# Swapping residues in a nanobody against an anti-sigma factor antagonist

The target is an anti-sigma factor antagonist from Spirochaetia.

Target sequence: MQIEVRNLERASILNLKGRLDLEHVARLSESVMEALNRSQKYIVLNMIDVTDISSTGIGRILQLSRECESRGAALALSDPSAVVEYVLDLARLKDIFQIYASDQEALEKLQR

Starting nanobody, numbered sequentially along the chain: EVQLVESGGGLVQAGGSLRLSCVASGIIIEDSINAWYRQPPGNERDWVATIIEGLTDYADSVKGRFTVSRDNAKNTLYLQMNSLEPEDTATYYCWDIRRQIWGQGTLVTVSS

Here is the predicted structure of the unmutated complex.
């Protein structure tokens, strides 16, 4: 899994590419913690290029969302790929995350 | 070869308890997104519960009575069913959402 980071004034957008599963969740954690260490208030996980997502991938996003909240930050998902949409819908988990159609929408909603 | 095999079904009186098992082979249950479904006689399959890392969710009809869990060392998914009612009579299936693989089912009959 590769992560491309775009840092804005108060937000980081993490473009996730590839598989988000047991073997790759450490990269996600490192990138999110780096953004939090930069004192970012809003973290957006762009998922348009996520090719697979597993139980540990979903669980790690949930854990990181709670970590963001504990530090006064917020985390959202944007642009979910067809695979991510399918898995979250079938697992009935769409409602536990803040999910937006685009990075722009996510930033607008998180900054309110 | 990926297989899911349910067991633990049987005849039980209303108010009783059963624990169902789903043994997985060819996949790692810890990283799987697993669900329990049930098919009452002459009806469609209904969702019962979903488990991922760090989160479980239940159908309203079973909340508080059923508990889904897993044992990673045994590569096994469980469904603990308490306070059983005749309406819980069904064939119970485990399902790997990610791979879209069903087990063969185990019959639970709850008598009044």
């Amino acid at each position: 899994m590769q992560i491309e980071v775009r840092n804005l004034e108060r937000a980081s957008i993490l473009n996730l590419k590839g598989r988000l599963d047991l073997e790759h969740v450490a990269r996600l954690s490192e990138s999110v913690m780096e953004a939090l260490n930069r004192s970012q208030k809003y973290i957006v996980l762009n998922m348009i290029d996520v090719t697979d997502i597993s139980s540990t991938g979903i669980g790690r996003i949930l854990q990181l969302s709670r970590e963001c909240e504990s530090r006064g930050a917020a985390l959202a998902l944007s642009d979910p790929s067809a695979v991510v949409e399918y898995v979250l819908d079938l697992a009935r988990l769409k409602d536990i995350f803040q999910i937006y159609a685009s990075d722009q929408e996510a930033l607008e909603k998180l900054q309110r | 070869e990926v297989q899911l095999v349910e067991s633990g079904g049987g005849l039980v009186q209303a108010g009783g308890s059963l624990r169902l098992s789903c043994v997985a082979s060819g996949i790692i249950i810890e990283d799987s997104i697993n669900a329990w479904y049930r098919q009452p006689p002459g009806n469609e399959r209904d969702w019962v519960a979903t488990i991922i890392e760090g989160l479980t969710d239940y159908a309203d009809s079973v909340k508080g009575r059923f508990t889904v869990s897993r044992d990673n060392a045994k590569n096994t998914l469980y469904l603990q069913m308490n306070s059983l009612e005749p309406e819980d009579t069904a064939t119970y299936y485990c399902w790997d959402i990610r791979r879209q693989i069903w087990g063969q089912g185990t019959l639970v009959t709850v008598s009044s």

Nothing here is measured: every structure and outcome is a computed prediction.

## Mutant 1

Q: What is S32I/R98K predicted to do to affinity?

A: It reduces predicted affinity, so the starting design remains the parent sequence. There, the backbone of binder S32 in CDR1 hydrogen-bonds to target S55, and binder R98 in CDR3 forms a salt bridge with target D52. The mutant cannot be placed reliably, so contacts cannot show which swap is responsible.

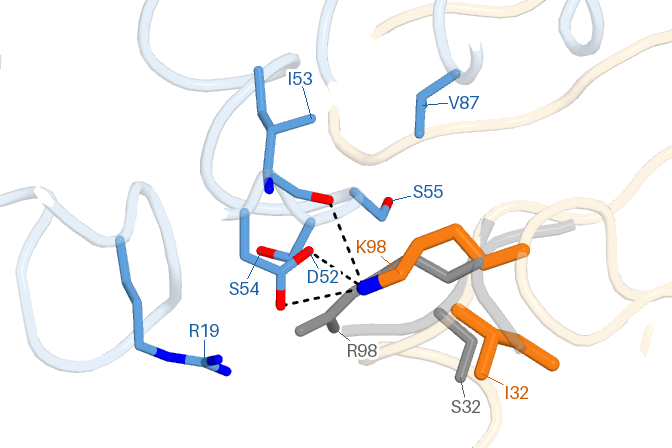
S32I/R98K near target R19, D52 and S55, with old side chains gray, new ones orange and target residues blue. Here and below, any dashes link polar atoms that lie close in one sampled model; the text goes by what most predictions agree on, which may be fewer bonds.

## Mutant 2

Q: By your best estimate, does D57N strengthen, weaken or preserve binding?

A: It strengthens binding, by this prediction. Binder D57 in CDR2 only grazes target R92, whereas N57 hydrogen-bonds to that residue's backbone. An amide can donate a hydrogen bond where a carboxylate cannot, which probably explains the gain. D57N joins the parent sequence.

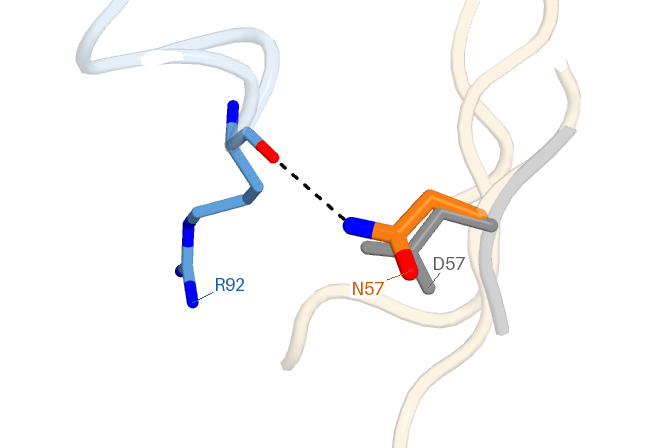
D57N beside target R92.

## Mutant 3

Q: In the model, does E30G/T50Y tighten or loosen the complex?

A: It loosens the modelled complex greatly, and both swaps are dropped. Binder E30 in CDR1 only brushes target S55 and T56, while T50 in CDR2 rests against target A91 and hydrogen-bonds to its backbone. The mutant has no dependable placement. Tyrosine may be too bulky here, though glycine could also unsettle CDR1.

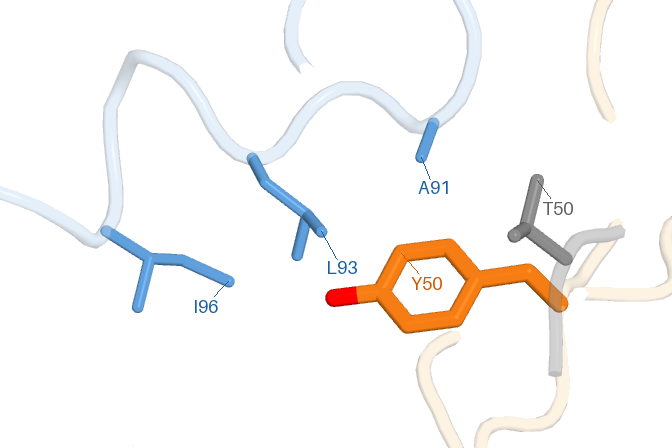
T50Y with target A91, L93 and I96.

## Mutant 4

Q: What does S32Y/I97Y do to predicted binding?

A: It weakens predicted binding sharply, so the parent sequence stands. Binder S32 meets target S55 through its backbone, and I97 in CDR3 nestles against target V87, L90 and A91. With the tyrosines, no convincing complex emerges. A large ring might crowd that nonpolar patch, but neither swap is tested alone.

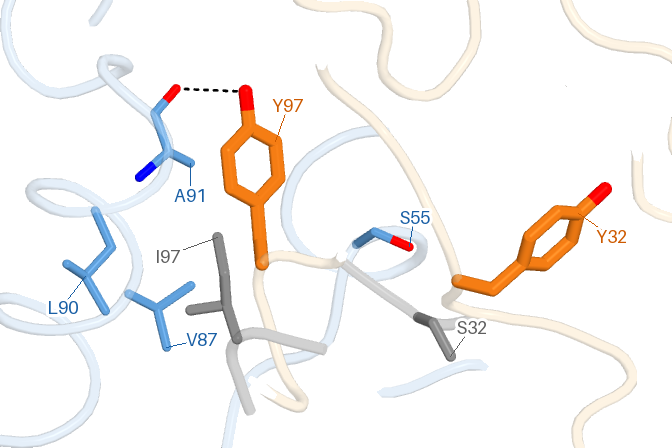
S32Y/I97Y with target S55, V87, L90 and A91.

## Mutant 5

Q: A basic question, but what does I33S do to affinity?

A: It greatly reduces predicted affinity and is discarded. Binder I33 in CDR1 lies against target S54, S55 and I58, where a loop enters a helix. The serine mutant's position is uncertain, but a small polar side chain probably cannot replace isoleucine's nonpolar bulk.

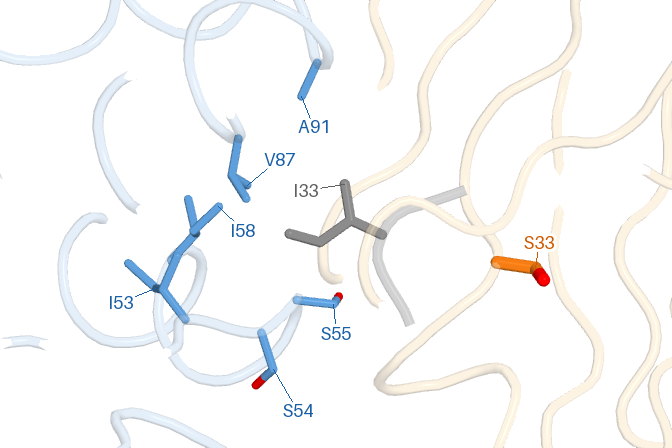
I33S laid onto the parent's pose, near target S54, S55 and I58.

## Mutant 6

Q: Would you expect R98K to strengthen, weaken or preserve binding?

A: It roughly preserves predicted binding, and the parent sequence keeps R98. Lysine retains the salt bridge to target D52 and the hydrogen bond to the target I53 backbone. It escapes the like charge of target R19 but loses packing against I53 and S54, and binder R70 and Q100 lose contacts too. These effects may cancel. The result suggests that S32I, alone or in combination, is behind the loss in mutant 1.

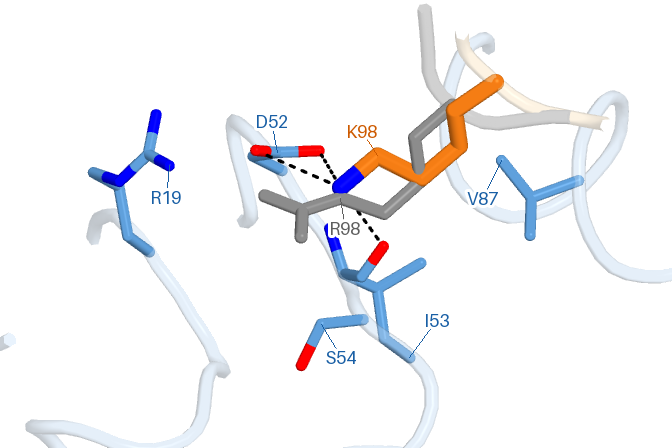
R98K with target R19, D52, I53 and S54.

## Mutant 7

Q: Does D31L/I52V tighten or loosen the modelled complex?

A: It loosens the modelled complex and is not kept. Binder D31 in CDR1 hydrogen-bonds with target L22, S54, S55 and T56, while L31 keeps only a backbone bond to S55. In CDR2, V52 still meets target S55 and I58 but loses isoleucine's reach to L93. The lost polar network is a plausible cause, although the swaps are not separated.

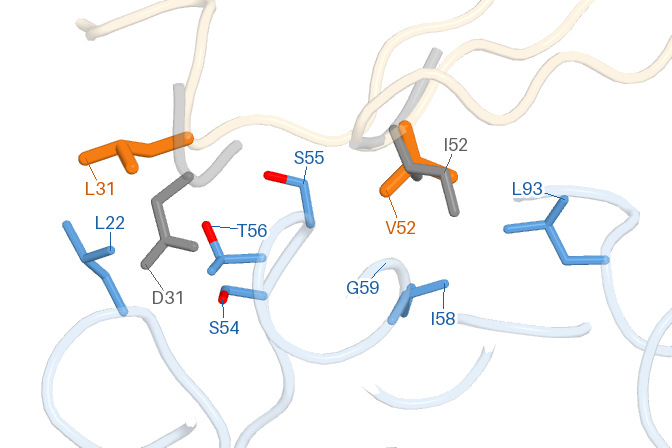
D31L/I52V with target L22, S55, T56, I58 and L93.

## Mutant 8

Q: What does S32N/I52V/L55F do to binding?

A: It strengthens predicted binding, and all three swaps enter the parent sequence. Binder L55 in CDR2 touches target I96, whereas F55 spreads across L62, L93 and I96. Binder V52 gives up target L93, and N32 loses the backbone bond to target S55. The ring's wider nonpolar coverage may outweigh those losses, but no swap can be credited alone.

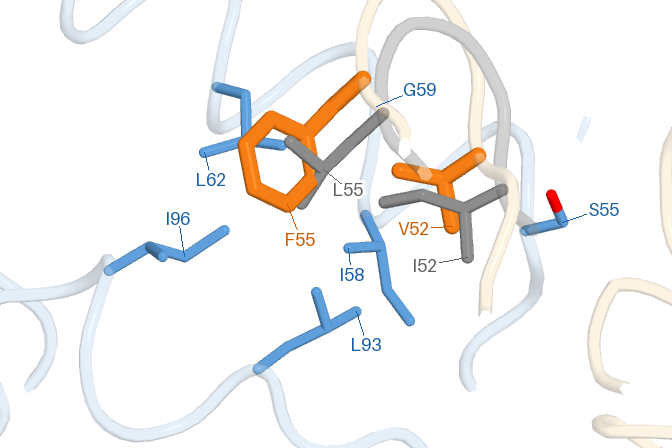
I52V/L55F with target I58, L62, L93 and I96.

## Mutant 9

Q: How does D31S/T50R/Q100M affect affinity?

A: It reduces predicted affinity severely, leaving the parent sequence unchanged. The swaps replace binder D31, bonded around target S54 and T56; T50, against target A91; and Q100 in CDR3, against target Y86. No trustworthy arrangement is found. As in mutant 3, a large residue at binder position 50 may fit poorly, though other swaps accompany it both times.

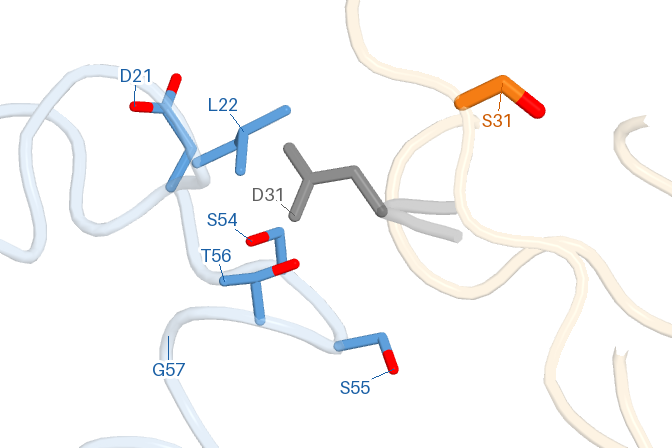
D31S laid onto the parent's pose, near target L22, S54, S55 and T56.

## Mutant 10

Q: What is your estimate for E53Q: stronger, weaker or unchanged binding?

A: Weaker, by this prediction, so E53 stays. Binder E53 in CDR2 skims target S55, T56 and G59. Q53 packs against all three and hydrogen-bonds to S55, while binder D31 loses its bond to the target L22 backbone. The local contacts look richer, so they do not readily explain the decline.

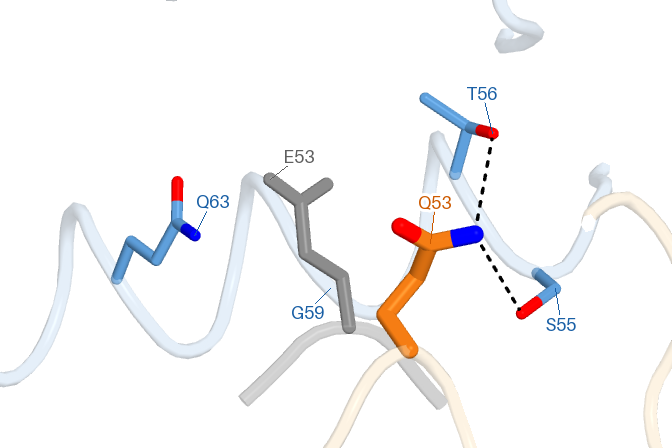
E53Q with target S55, T56 and G59.

## Mutant 11

Q: In the model, does R98I tighten or loosen the complex?

A: It loosens the modelled complex, and R98 is retained. Isoleucine gains contact with target V87 but gives up the salt bridge to target D52. Binder D31 also loses bonds to target L22 and S54. Since lysine is tolerated here, a positive charge seems more useful than nonpolar packing alone.

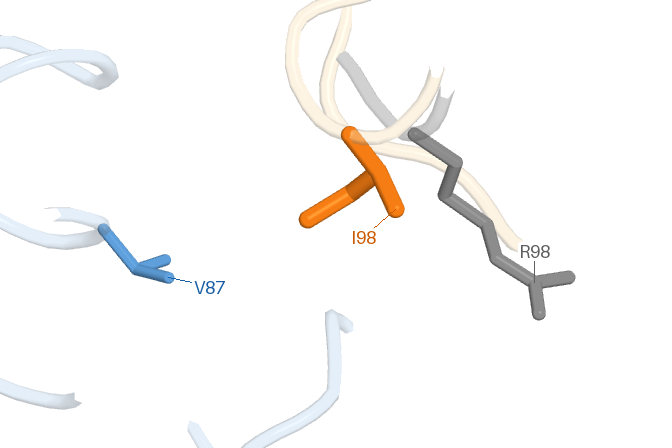
R98I beside target V87, with the old binder laid onto the new pose.

## Mutant 12

Q: What happens to binding with D31S/N32S?

A: Predicted binding weakens, and the pair is set aside. Binder S31 reduces aspartate's network to a backbone bond with target S55, while position 32 stays marginal. Binder F55 shifts from target L93 and I96 toward Q63 and R66, and binder N57 gains a bond to target D95. Those gains apparently fail to cover the losses in this setting.

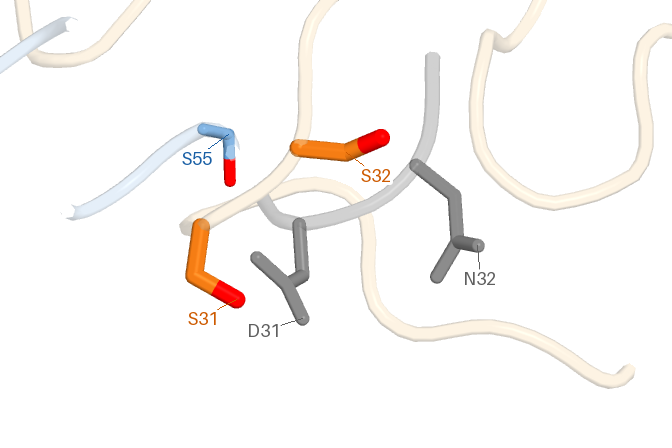
D31S/N32S beside target S55, with the old binder laid onto the new pose.

## Mutant 13

Q: What does G54E/I97V do to affinity for the target?

A: It raises predicted affinity, and both swaps join the parent sequence. Binder G54 in CDR2 scarcely reaches target R66, but E54 forms a salt bridge with it and hydrogen-bonds to target Q63. Binder V97 sits against target L90 and A91, where I97 meets V87. Either the charge pairing or the smaller side chain could help. Elsewhere, binder F55 gains target G59 and Q63, and binder D31 is left with only a backbone bond to target S55.

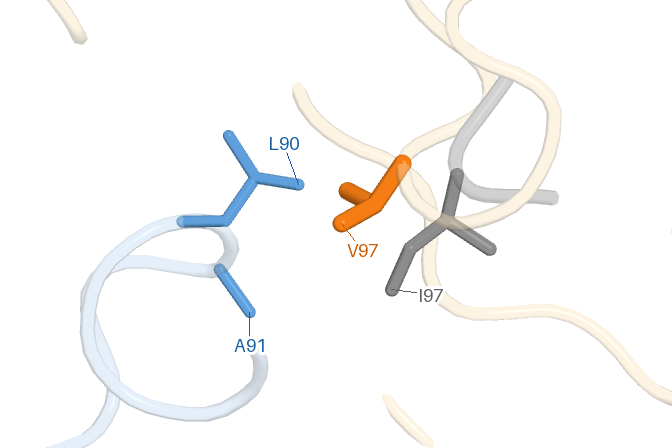
I97V with target L90 and A91, with the old binder laid onto the new pose.

## Mutant 14

Q: By your best estimate, does D31N/N57G strengthen, weaken or preserve binding?

A: It weakens binding greatly, by this prediction, and is dropped. Binder N31 keeps the backbone bond to target S55. G57, however, loses asparagine's hydrogen bonds to target D95 and the R92 backbone, along with its contact with I96. Binder T50 and W95 also lose packing. Position 57 is the likelier cause, though it is not isolated.

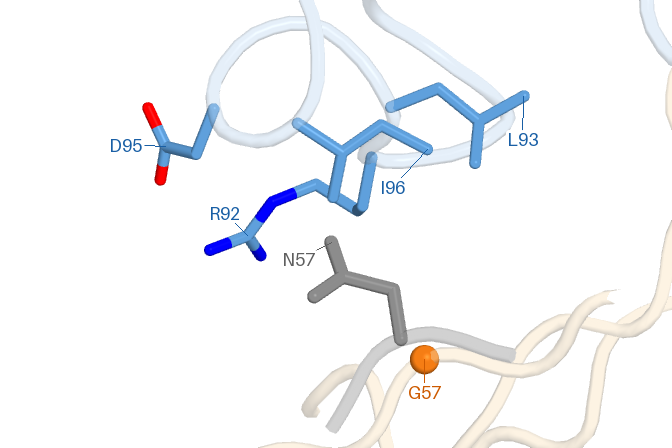
N57G with target R92, D95 and I96.

## Mutant 15

Q: Does E53Q/E54G tighten or loosen the computed complex?

A: Neither; the modelled complex is about as tight, and the parent sequence stands. Binder Q53 adds a hydrogen bond to target S55 and contact with T56, while G54 loses glutamate's links to target Q63 and R66. A gain at one position may offset a loss at the next.

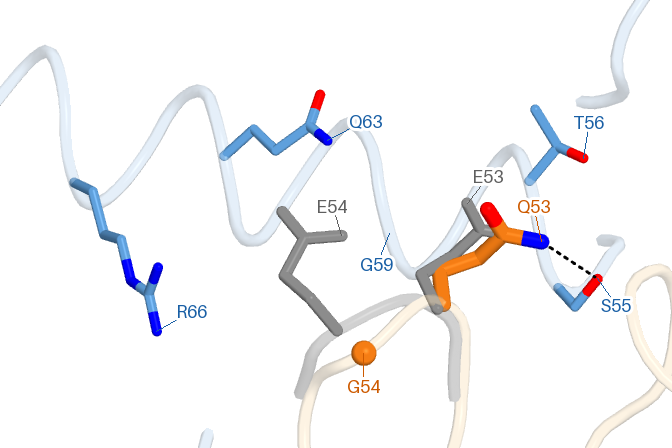
E53Q/E54G with target S55, T56, Q63 and R66.

## Mutant 16

Q: What does E54N/F55S/W95A do to binding?

A: It weakens predicted binding drastically, and none of the swaps is kept. Binder N54 loses the links to target Q63 and R66. Binder F55 covers target G59, L62, Q63 and R66, whereas serine hardly reaches L62. In CDR3, A95 loses tryptophan's contact with target L90. Binder Y37 gains a bond to the L90 backbone, probably too little to replace two aromatic side chains and a salt bridge.

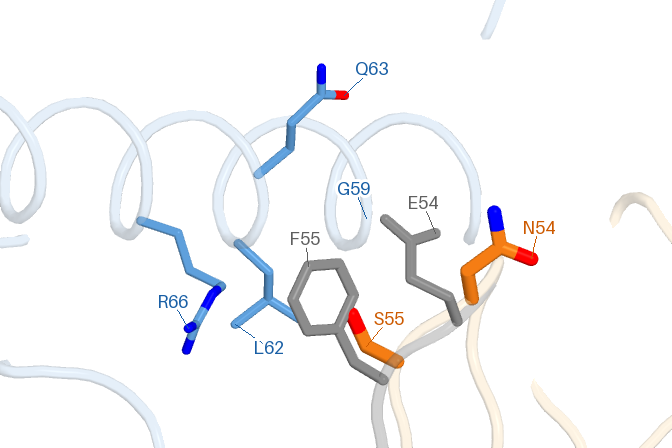
E54N/F55S with target G59, L62, Q63 and R66.

## Mutant 17

Q: What is D31S/E53Q expected to do to affinity?

A: It raises predicted affinity, and both swaps are kept. Binder S31 preserves the backbone bond to target S55, all that D31 supplies in this parent sequence. Binder Q53 adds a hydrogen bond to target S55 and packing against T56, and binder R98 gains target V87. Both swaps appear in earlier mutants that fare worse, when D31 still has a wider network to lose. That difference may explain the reversal.

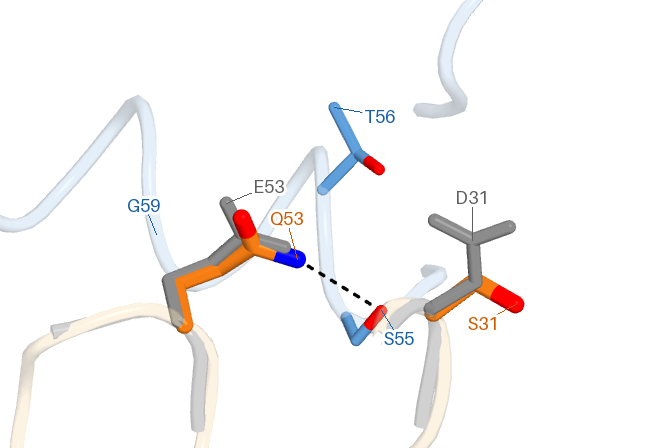
D31S/E53Q with target S55, T56 and G59.

## The resulting design

Mutant 17 is the overall best. It carries D31S/S32N/I52V/E53Q/G54E/L55F/D57N/I97V and is predicted to bind far better than the starting nanobody, with a confidently modelled interface.

Final sequence: EVQLVESGGGLVQAGGSLRLSCVASGIIIESNINAWYRQPPGNERDWVATIVQEFTNYADSVKGRFTVSRDNAKNTLYLQMNSLEPEDTATYYCWDVRRQIWGQGTLVTVSS

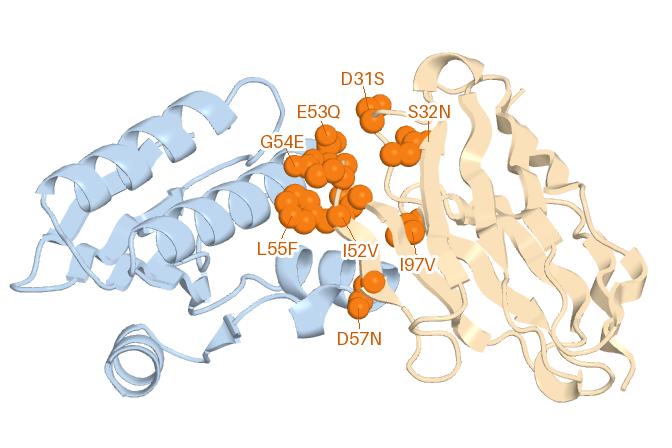
The final complex, with the target pale blue, the binder pale orange and side chains that differ from the start as orange spheres.

## What this target wants from a binder

The predictions favor nonpolar side chains against the target's helices: binder I33 and V52 around target S55 and I58, an aromatic F55 over target L62, and W95 and a compact V97 at the target's L90 and A91 patch.

Around that packing, they favor matched polar groups. Binder position 57 suits an amide that bonds to the target's R92 backbone and D95, and position 98 suits arginine or lysine facing target D52. Binder E54 appears useful near target Q63 and R66, although it is never tested alone. Binder S31 and Q53 are favored together once the D31 network is gone, so their value seems to depend on context.

The predictions argue against serine at binder position 33 and against trading the charge at 98 for isoleucine. With less certainty, because the swaps come in groups, they also disfavor bulky residues at 50, tyrosine at 97, large hydrophobic residues at 32, and cutting back the side chains at 55, 57 and 95.